# Reading the interface of a minibinder for a nitrate reductase delta subunit

The binder covers a mixed surface on the nitrate reductase delta subunit from Sulfolobaceae: a helical stretch rich in acidic side chains, and neighbouring loops bearing tyrosines, arginines and other polar groups.

Target sequence: MNLLEVIGDLLEYPREWIKRKETIMNLVSESLSPNKYLIFEFLKSVSNYKELDLEEIYVSTFDNSDYTTLYMTYYITGEEKSRAKTPKRGFLLAWLKSRTKVNSNELPDYLPLLLKYLSNTEDEEVKKLIQEPMKILSDRLKEKNSVFYPLVLAAYLELYGGEDRR

Starting binder, 84 residues: GVRQAIRDFVAEHMPDIEFNAEEVQAVADDLDIQDVLREYLAAKADLAEAGGDRKRRKAAKRRVRGLTIQLRHMGRKAVRRQLL

Co-folded model of the target and the binder:
């Protein structure tokens, strides 16, 4: 089982996955990856929240904060606001769109979209592009003691953890 | 109208975010957001009419909170889709 697709689902707005939590937990349990325990850590933590509380935490963490945005090009360009339109960001978004070819209403640098893309496509250029952004996001979530930190850490380790053993 | 309701919502619930006129218009043109905004305004009116009725007031507050969170999520995403 590819954990990247599951992590992508869990990083969506909670209303999109919360009713499938037991199904997701069962899928994760079948994985041979040691990173599954980080996903279990997340699922155990959120089981103590009412759905509306989790939704508020999600919005405050990702939608209403530039610091921990789920839009990866923000971390590359270094602008103060995550929605700033610049030539460099425009180029990166167009480049990502052309590679992923995903028909979505989301911007092509949206992390859940990219994780699902990488779950079924070996694209070393996209993987390389988002490595530092994911590290920055992970570090910032850890700094804030975010419930979402284990999910992003798990995705990072799934993508990059094995490369140190070559 | 709708644009002013959006500006009022952002000022009240998203004070760290400044939407320019184009961003407000993009949010205002989203049909799904229009529907949720209508429900939000209705829920706020119900809360105002609940007065001291604790059960009605508690239910209205919960509905307003849920719609507020939903609008914060939808509005932010709609603005970002306009970046390209």
């Amino acid at each position: 089982m590819n954990l990247l697709e599951v992590i992508g689902d869990l990083l969506e707005y909670p209303r999109e996955w919360i009713k499938r939590k037991e199904t997701i937990m069962n899928l994760v349990s079948e994985s041979l990856s040691p990173n599954k325990y980080l996903i279990f850590e997340f699922l155990k933590s959120v089981s103590n929240y009412k759905e509306l509380d989790l939704e508020e935490i999600y919005v405050s963490t990702f939608d209403n904060s530039d610091y921990t945005t789920l839009y990866m090009t923000y971390y590359i360009t270094g602008e103060e606001k995550s929605r700033a339109k610049t030539p460099k960001r425009g180029f990166l978004l167009a480049w990502l769109k052309s590679r992923t070819k995903v028909n979505s209403n989301e911007l092509p640098d949206y992390l859940p979209l990219l994780l699902k893309y990488l779950s079924n496509t070996e694209d070393e250029e996209v993987k390389k592009l988002i490595q530092e952004p994911m590290k920055i996001l992970s570090d910032r979530l850890k700094e804030k003691n975010s419930v979402f930190y284990p999910l992003v850490l798990a995705a990072y380790l799934e993508l990059y953890g094995g490369e140190d053993r070559r | 109208g709708v644009r002013q309701a959006i500006r009022d919502f952002v000022a009240e619930h998203m004070p760290d975010i400044e939407f320019n006129a184009e961003e407000v218009q993009a949010v205002a043109d989203d049909l799904d957001i229009q529907d949720v905004l209508r429900e939000y305004l209705a829920a706020k009116a119900d809360l105002a009419e609940a007065g001291g009725d604790r059960k009605r007031r508690k239910a209205a507050k919960r509905r307003v909170r849920g719609l507020t969170i939903q609008l914060r999520h939808m509005g932010r995403k709609a603005v970002r889709r306009q970046l390209l």

The binder's fourth helix makes most of the contacts, reaching from target Leu52 past Asp63 to Leu107. A binder loop and the second helix also approach target Arg83.

All structures and binding outcomes here come from computation, and none has been measured. Each mutant is built on and compared with the reference, the best design so far, which is initially the starting binder.

## 1. I17Y/H73F

Binder Ile17, in the loop, rests against target Asn64. Binder His73, on the fourth helix, touches target Tyr13 and hydrogen-bonds to Asp63. What happens when both grow larger?

Prediction: The modelled interaction gets weaker, and the reference stands. Binder Tyr17 adds hydrogen bonding to target Asp66, while binder Phe73 touches target Tyr13, Val59 and Asp63 but cannot hydrogen-bond. Depriving that aspartate of a partner may be costly, though either substitution could be responsible.

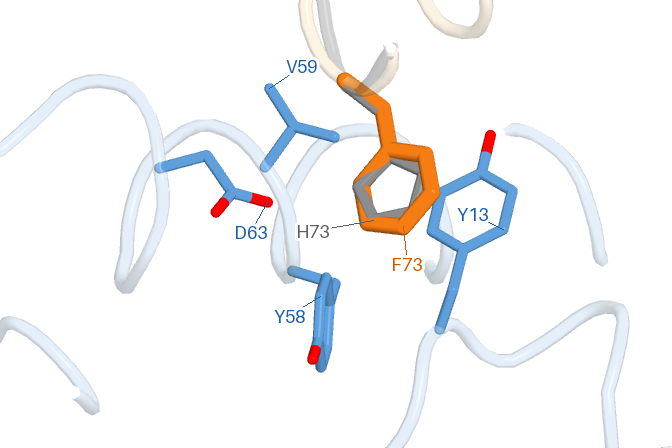
H73F, with the old side chain in gray, the new one in orange, and target Tyr13, Tyr58, Val59 and Asp63 in blue. Dashes in these pictures mark polar contacts in a single prediction; some don't hold up in repeat predictions, and the text doesn't count them.

## 2. K77H

Lys77, on the binder's fourth helix, forms a salt bridge with target Glu106. How does a shorter, mostly uncharged histidine compare?

Prediction: The substitution is predicted to be neutral and is not kept. Histidine hydrogen-bonds to the same glutamate, which suggests that a polar partner suffices here.

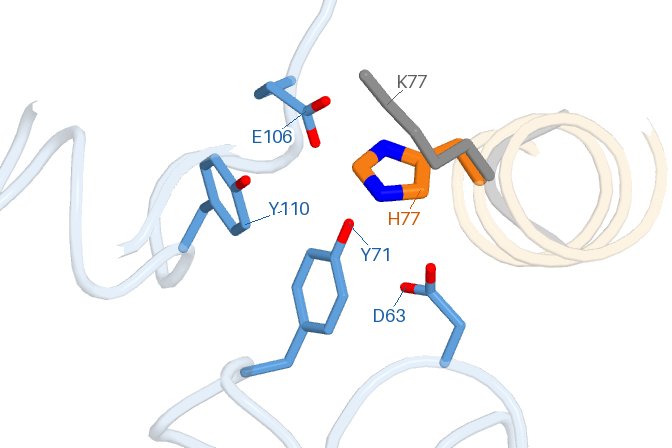
K77H beside target Asp63, Tyr71, Glu106 and Tyr110.

## 3. E23L/I69K

On the binder's second helix, Glu23 pairs with target Arg83. On its fourth, Ile69 lies against target Glu55, Glu56 and Val59. What follows from removing a charge at one site and adding one at the other?

Prediction: A large predicted loss rules this mutant out. The binder cannot be placed reliably on the target, so there are no contacts to explain the result or to separate the substitutions.

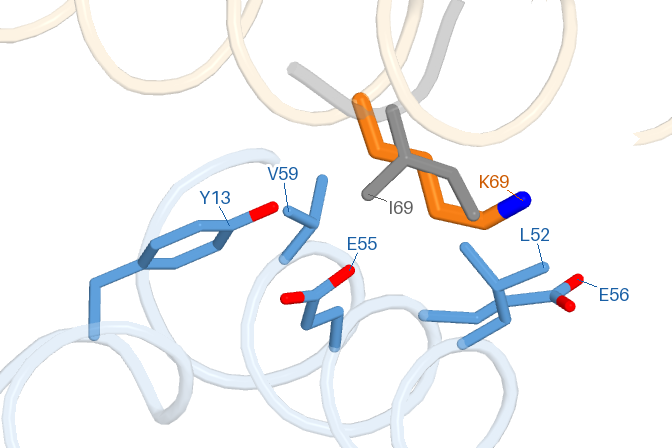
I69K with target Tyr13, Leu52, Glu55, Glu56 and Val59.

## 4. M14A

Met14, in a binder loop, only grazes target Asn64. What does trimming it to alanine do?

Prediction: Modelled binding is essentially unchanged, and methionine stays. Alanine makes no lasting contact with the target, so the original touch probably contributes little.

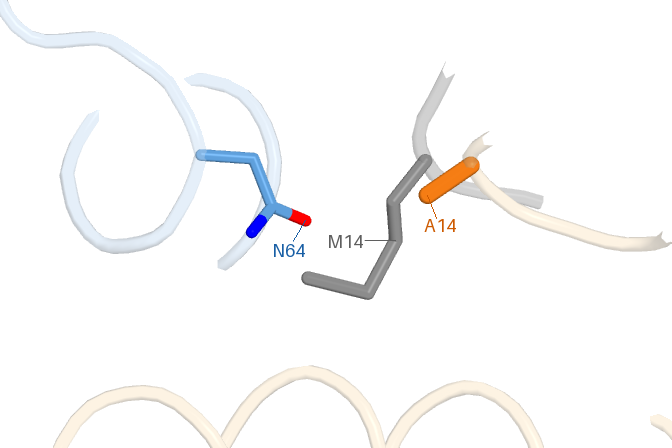
M14A near target Asn64.

## 5. E18Y/L84F

Binder Glu18 hydrogen-bonds through its loop backbone to target Arg83, and the binder's terminal Leu84 leans on target Leu107. How do aromatic rings fare at these sites?

Prediction: The pair is predicted to be harmless, but is not adopted. Binder Tyr18 has no stable partner, and binder Phe84 meets target Leu93 instead. Binder Arg80 also shifts its hydrogen bonding from target Ser82 to the backbone of target Phe62. These exchanges may roughly cancel.

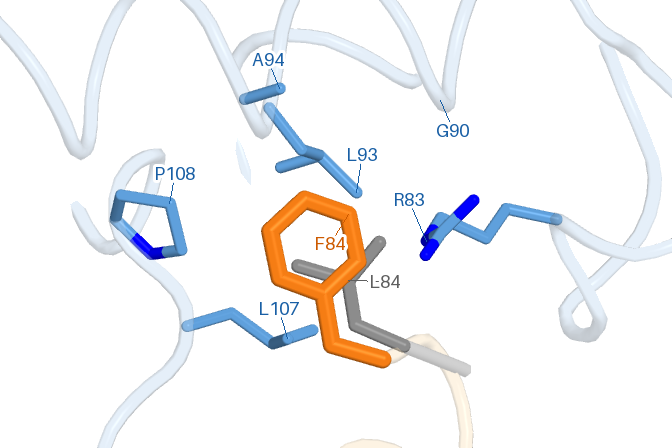
L84F among target Arg83, Leu93, Leu107 and Pro108.

## 6. I69Y

Binder Ile69 is a branched, nonpolar residue set against target Glu55, Glu56 and Val59. What comes of a tyrosine, with its ring and hydroxyl?

Prediction: It is predicted to diminish binding sharply, so isoleucine remains. Tyrosine hydrogen-bonds to target Glu56 and reaches Leu52, but leaves Val59. Nearby, binder Gln70 and His73 acquire new contacts, hinting that the ring forces the helix to sit differently. An added hydrogen bond need not make up for a poorer fit.

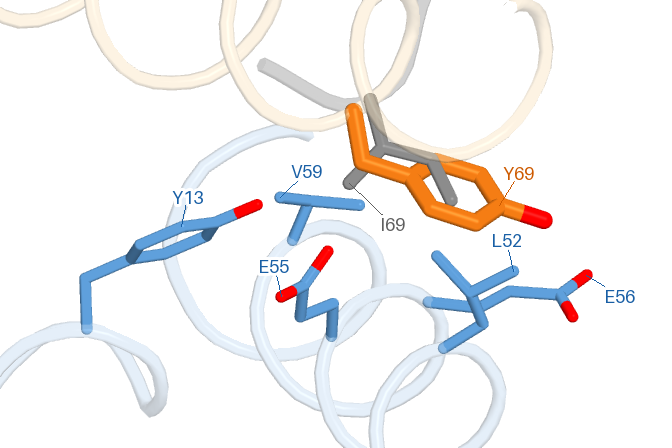
I69Y against target Tyr13, Leu52, Glu55, Glu56 and Val59.

## 7. E18G/Q82L

Binder Glu18 holds target Arg83 through its backbone, while binder Gln82, late in the fourth helix, has no persistent contact. What is the effect of glycine at the first site and leucine at the second?

Prediction: The modelled interaction gets stronger, and this mutant becomes the reference. Binder Gly18 keeps the backbone bond to target Arg83, and the backbone of binder Ile17 joins in. Binder Leu82 brushes target Lys85, while binder Arg80 trades its bond to target Ser82 for the Phe62 backbone and a salt bridge with Asp63. Glycine's flexibility may help the loop settle, but neither substitution can be credited alone.

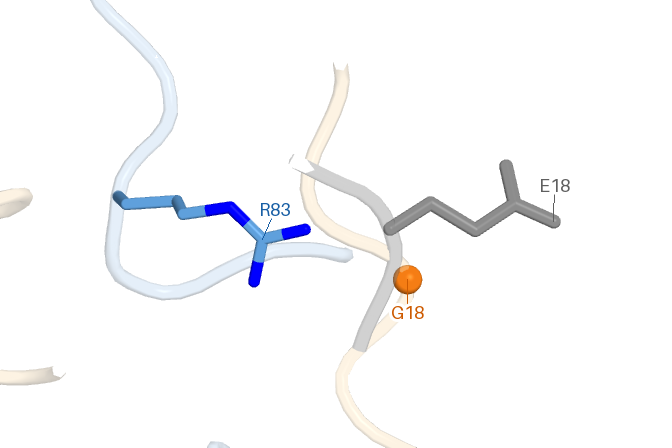
E18G next to target Arg83.

## 8. E23K

Binder Glu23 lies against target Arg83 in a salt bridge. What if its charge is reversed?

Prediction: The reversal is predicted to be neutral, and the reference is retained. Lysine makes no sustained contact, and binder residues 17 to 19 lose their hold on target Arg83. New hydrogen bonds, from binder Arg76 to target Asn64 and binder Arg80 to the backbone of target Asp63, may compensate. This tolerance points toward I69K as the trouble in mutant 3, without proving it.

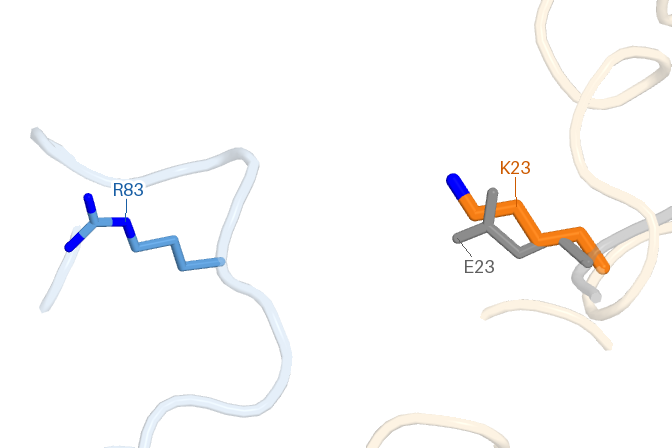
E23K with target Arg83.

## 9. I17A

Binder Ile17 now touches target Asn64 and bonds through its backbone to target Arg83. How does the design respond when only a methyl side chain is left?

Prediction: Alanine is predicted to boost binding and is carried forward. The backbone bond survives, and binder Arg76 takes over the contact with target Asn64, giving up its salt bridge to Asp66. A smaller residue may relieve crowding, a reading consistent with mutant 1, which has a bulky tyrosine here.

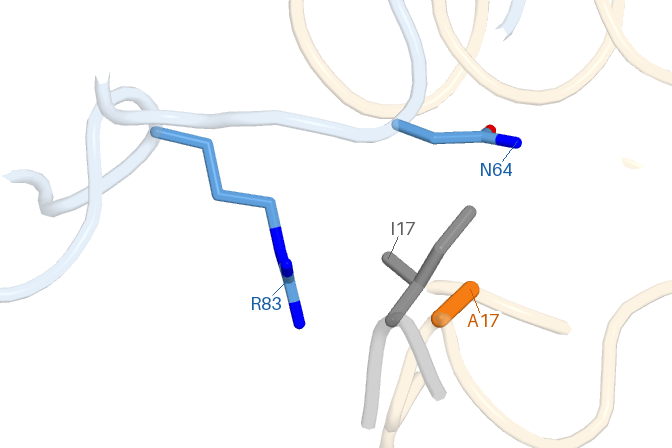
I17A with target Asn64 and Arg83.

## 10. I69F

In this reference, binder Ile69 nestles against target Leu52, Glu55 and Glu56. How does a ring without a hydroxyl behave?

Prediction: Phenylalanine is predicted to be strongly deleterious and is discarded. It loses touch with target Glu55, binder Arg72 loses its salt bridge to target Glu56, and binder Gln70 and His73 gain contacts much as in mutant 6. Since both rings fare badly, bulk or shape is a likelier cause than the hydroxyl.

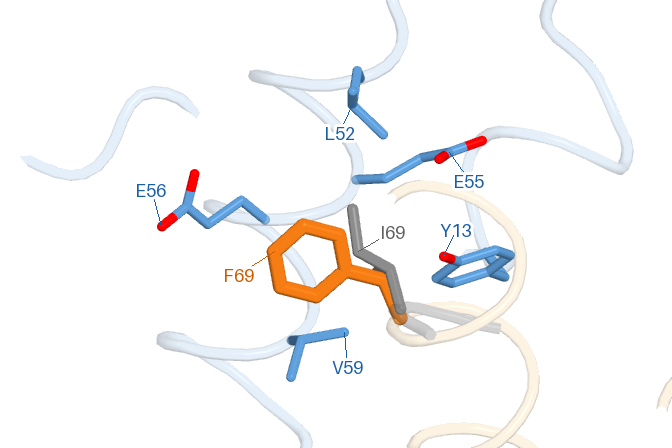
I69F facing target Tyr13, Leu52, Glu55, Glu56 and Val59.

## 11. L83Q

Binder Leu83, at the end of the fourth helix, sits among target Arg83, Lys85 and Leu107. Does a polar side chain of similar size make a difference?

Prediction: There is no appreciable predicted gain or loss, and leucine stays. Glutamine still meets target Arg83 and Leu107, though not Lys85, so this partly polar patch seems to accept either chemistry.

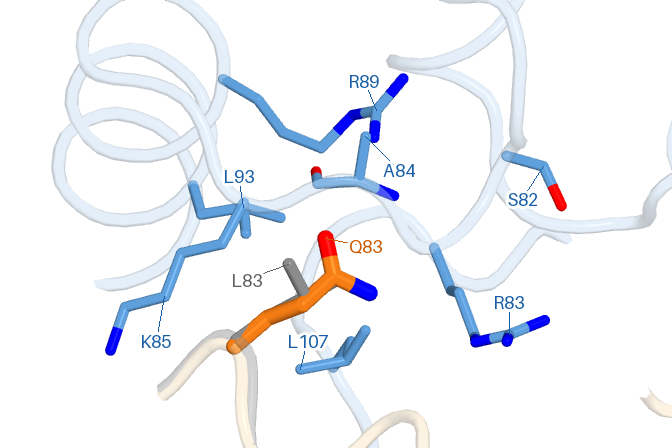
L83Q amid target Arg83, Lys85, Leu93 and Leu107.

## 12. R81T

Arg81, on the binder's fourth helix, lies along target Asn105 and hydrogen-bonds to its backbone. What changes with a short, branched threonine?

Prediction: The substitution is predicted to be harmful, so arginine is retained. Threonine only skims target Asn105 and Leu107, and neighbouring binder Arg80 gives up hydrogen bonding to target Thr69 and Ser82 in favor of Asp63. Arginine's reach probably helps anchor this end, and threonine is also less suited to helices.

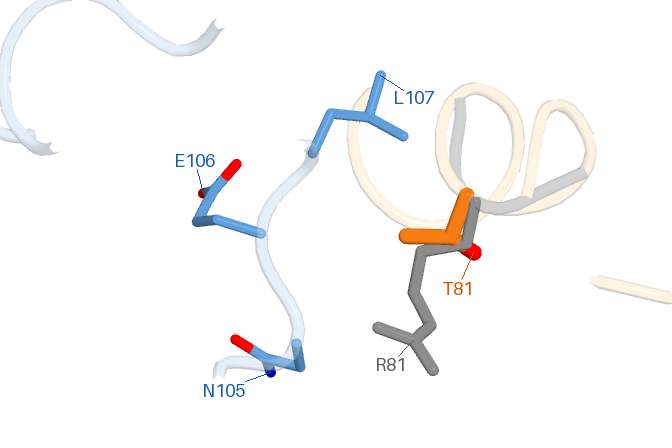
R81T alongside target Asn105, Glu106 and Leu107.

## 13. R62F

Toward the other end of the same helix, binder Arg62 rests on target Leu52. What does pairing that leucine with a hydrophobic ring do?

Prediction: The modelled interaction holds level, and the reference is unchanged. Phenylalanine touches the same leucine, apparently supplying no more than arginine's hydrocarbon stem does.

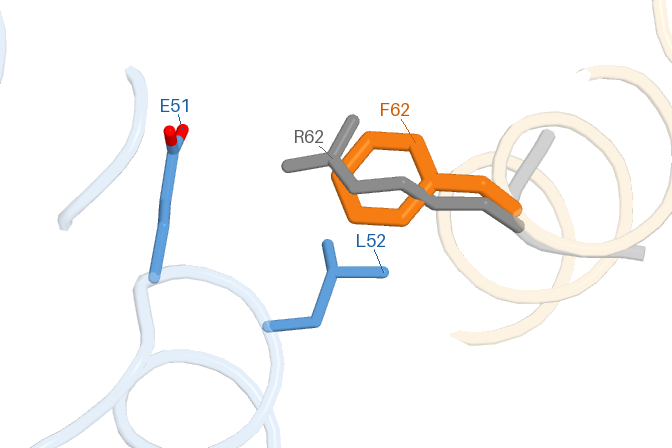
R62F near target Glu51 and Leu52.

## 14. R76F

Arg76, on the binder's fourth helix, contacts target Asp63, hydrogen-bonds to Asn64 and lies close to Arg83. What results from an uncharged ring here?

Prediction: This is a predicted gain, and the mutant becomes the reference. Phenylalanine still covers target Asp63 and Asn64, without the hydrogen bond. Removing a positive charge near target Arg83 plausibly eases repulsion, and binder Arg80 now presses against that arginine and target Leu107.

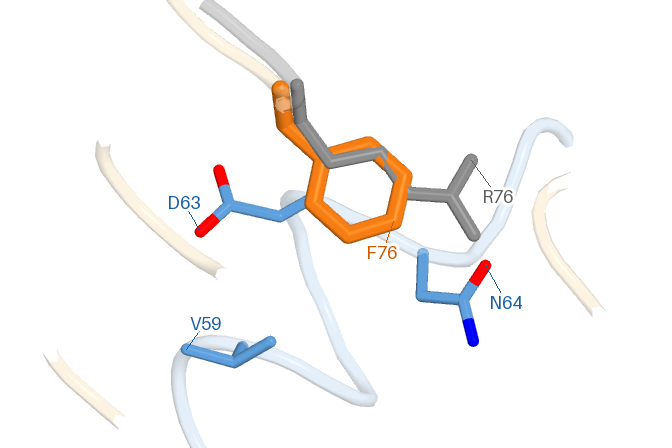
R76F beside target Val59, Asp63 and Asn64.

## 15. Q70R

Gln70, on the binder's fourth helix, touches and hydrogen-bonds to target Arg15. How does a longer, positively charged arginine compare?

Prediction: It is predicted to be neutral and is not kept. Binder Arg70 stays against target Arg15 without hydrogen-bonding to it, while its backbone bonds to target Tyr13. That bond may offset the cost of bringing like charges together.

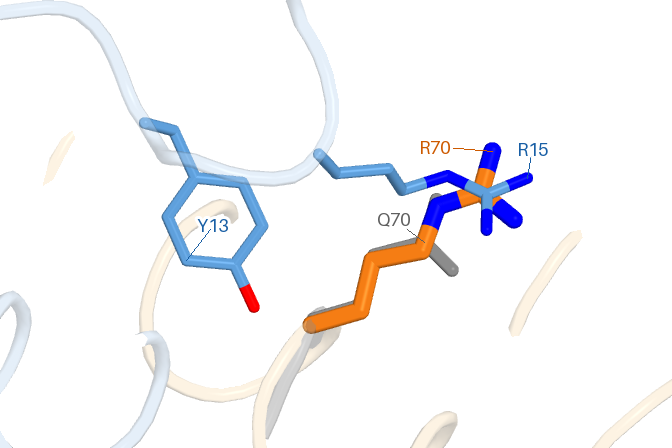
Q70R with target Tyr13 and Arg15.

## What this target wants from a binder

The best design carries I17A/E18G/R76F/Q82L. Its modelled interaction is far stronger than the starting binder's, and its interface is predicted with confidence.

Final sequence: GVRQAIRDFVAEHMPDAGFNAEEVQAVADDLDIQDVLREYLAAKADLAEAGGDRKRRKAAKRRVRGLTIQLRHMGFKAVRRLLL

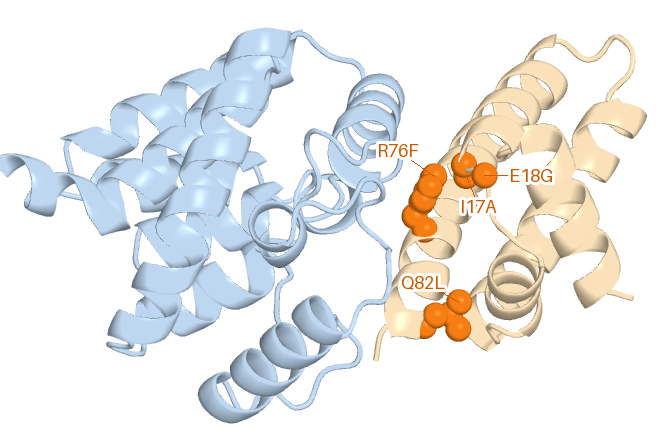
The final complex, with the target in pale blue, the binder in pale orange and the side chains that differ from the start as orange spheres.

The predictions favor a long helix carrying most of the interface. Binder position 69, facing target Leu52, Glu55 and Glu56, appears most sensitive: keep the compact isoleucine, avoid aromatic rings and treat lysine as suspect. At binder position 76, near target Arg83, phenylalanine is favored over arginine, whereas position 81 prefers a long arginine to threonine for reaching target Asn105. Binder His73 is probably worth keeping for its hydrogen bond to target Asp63. Binder Arg65 and Arg80 make salt bridges and hydrogen bonds respectively, though their importance is untested.

In the binder loop, the predictions favor small residues that offer their backbone to target Arg83: alanine at 17 and possibly glycine at 18, which appears only together with Q82L. Binder positions 14, 23, 62, 70, 77 and 83 each tolerate the single substitution tried, so a visible contact is not always one on which predicted binding depends.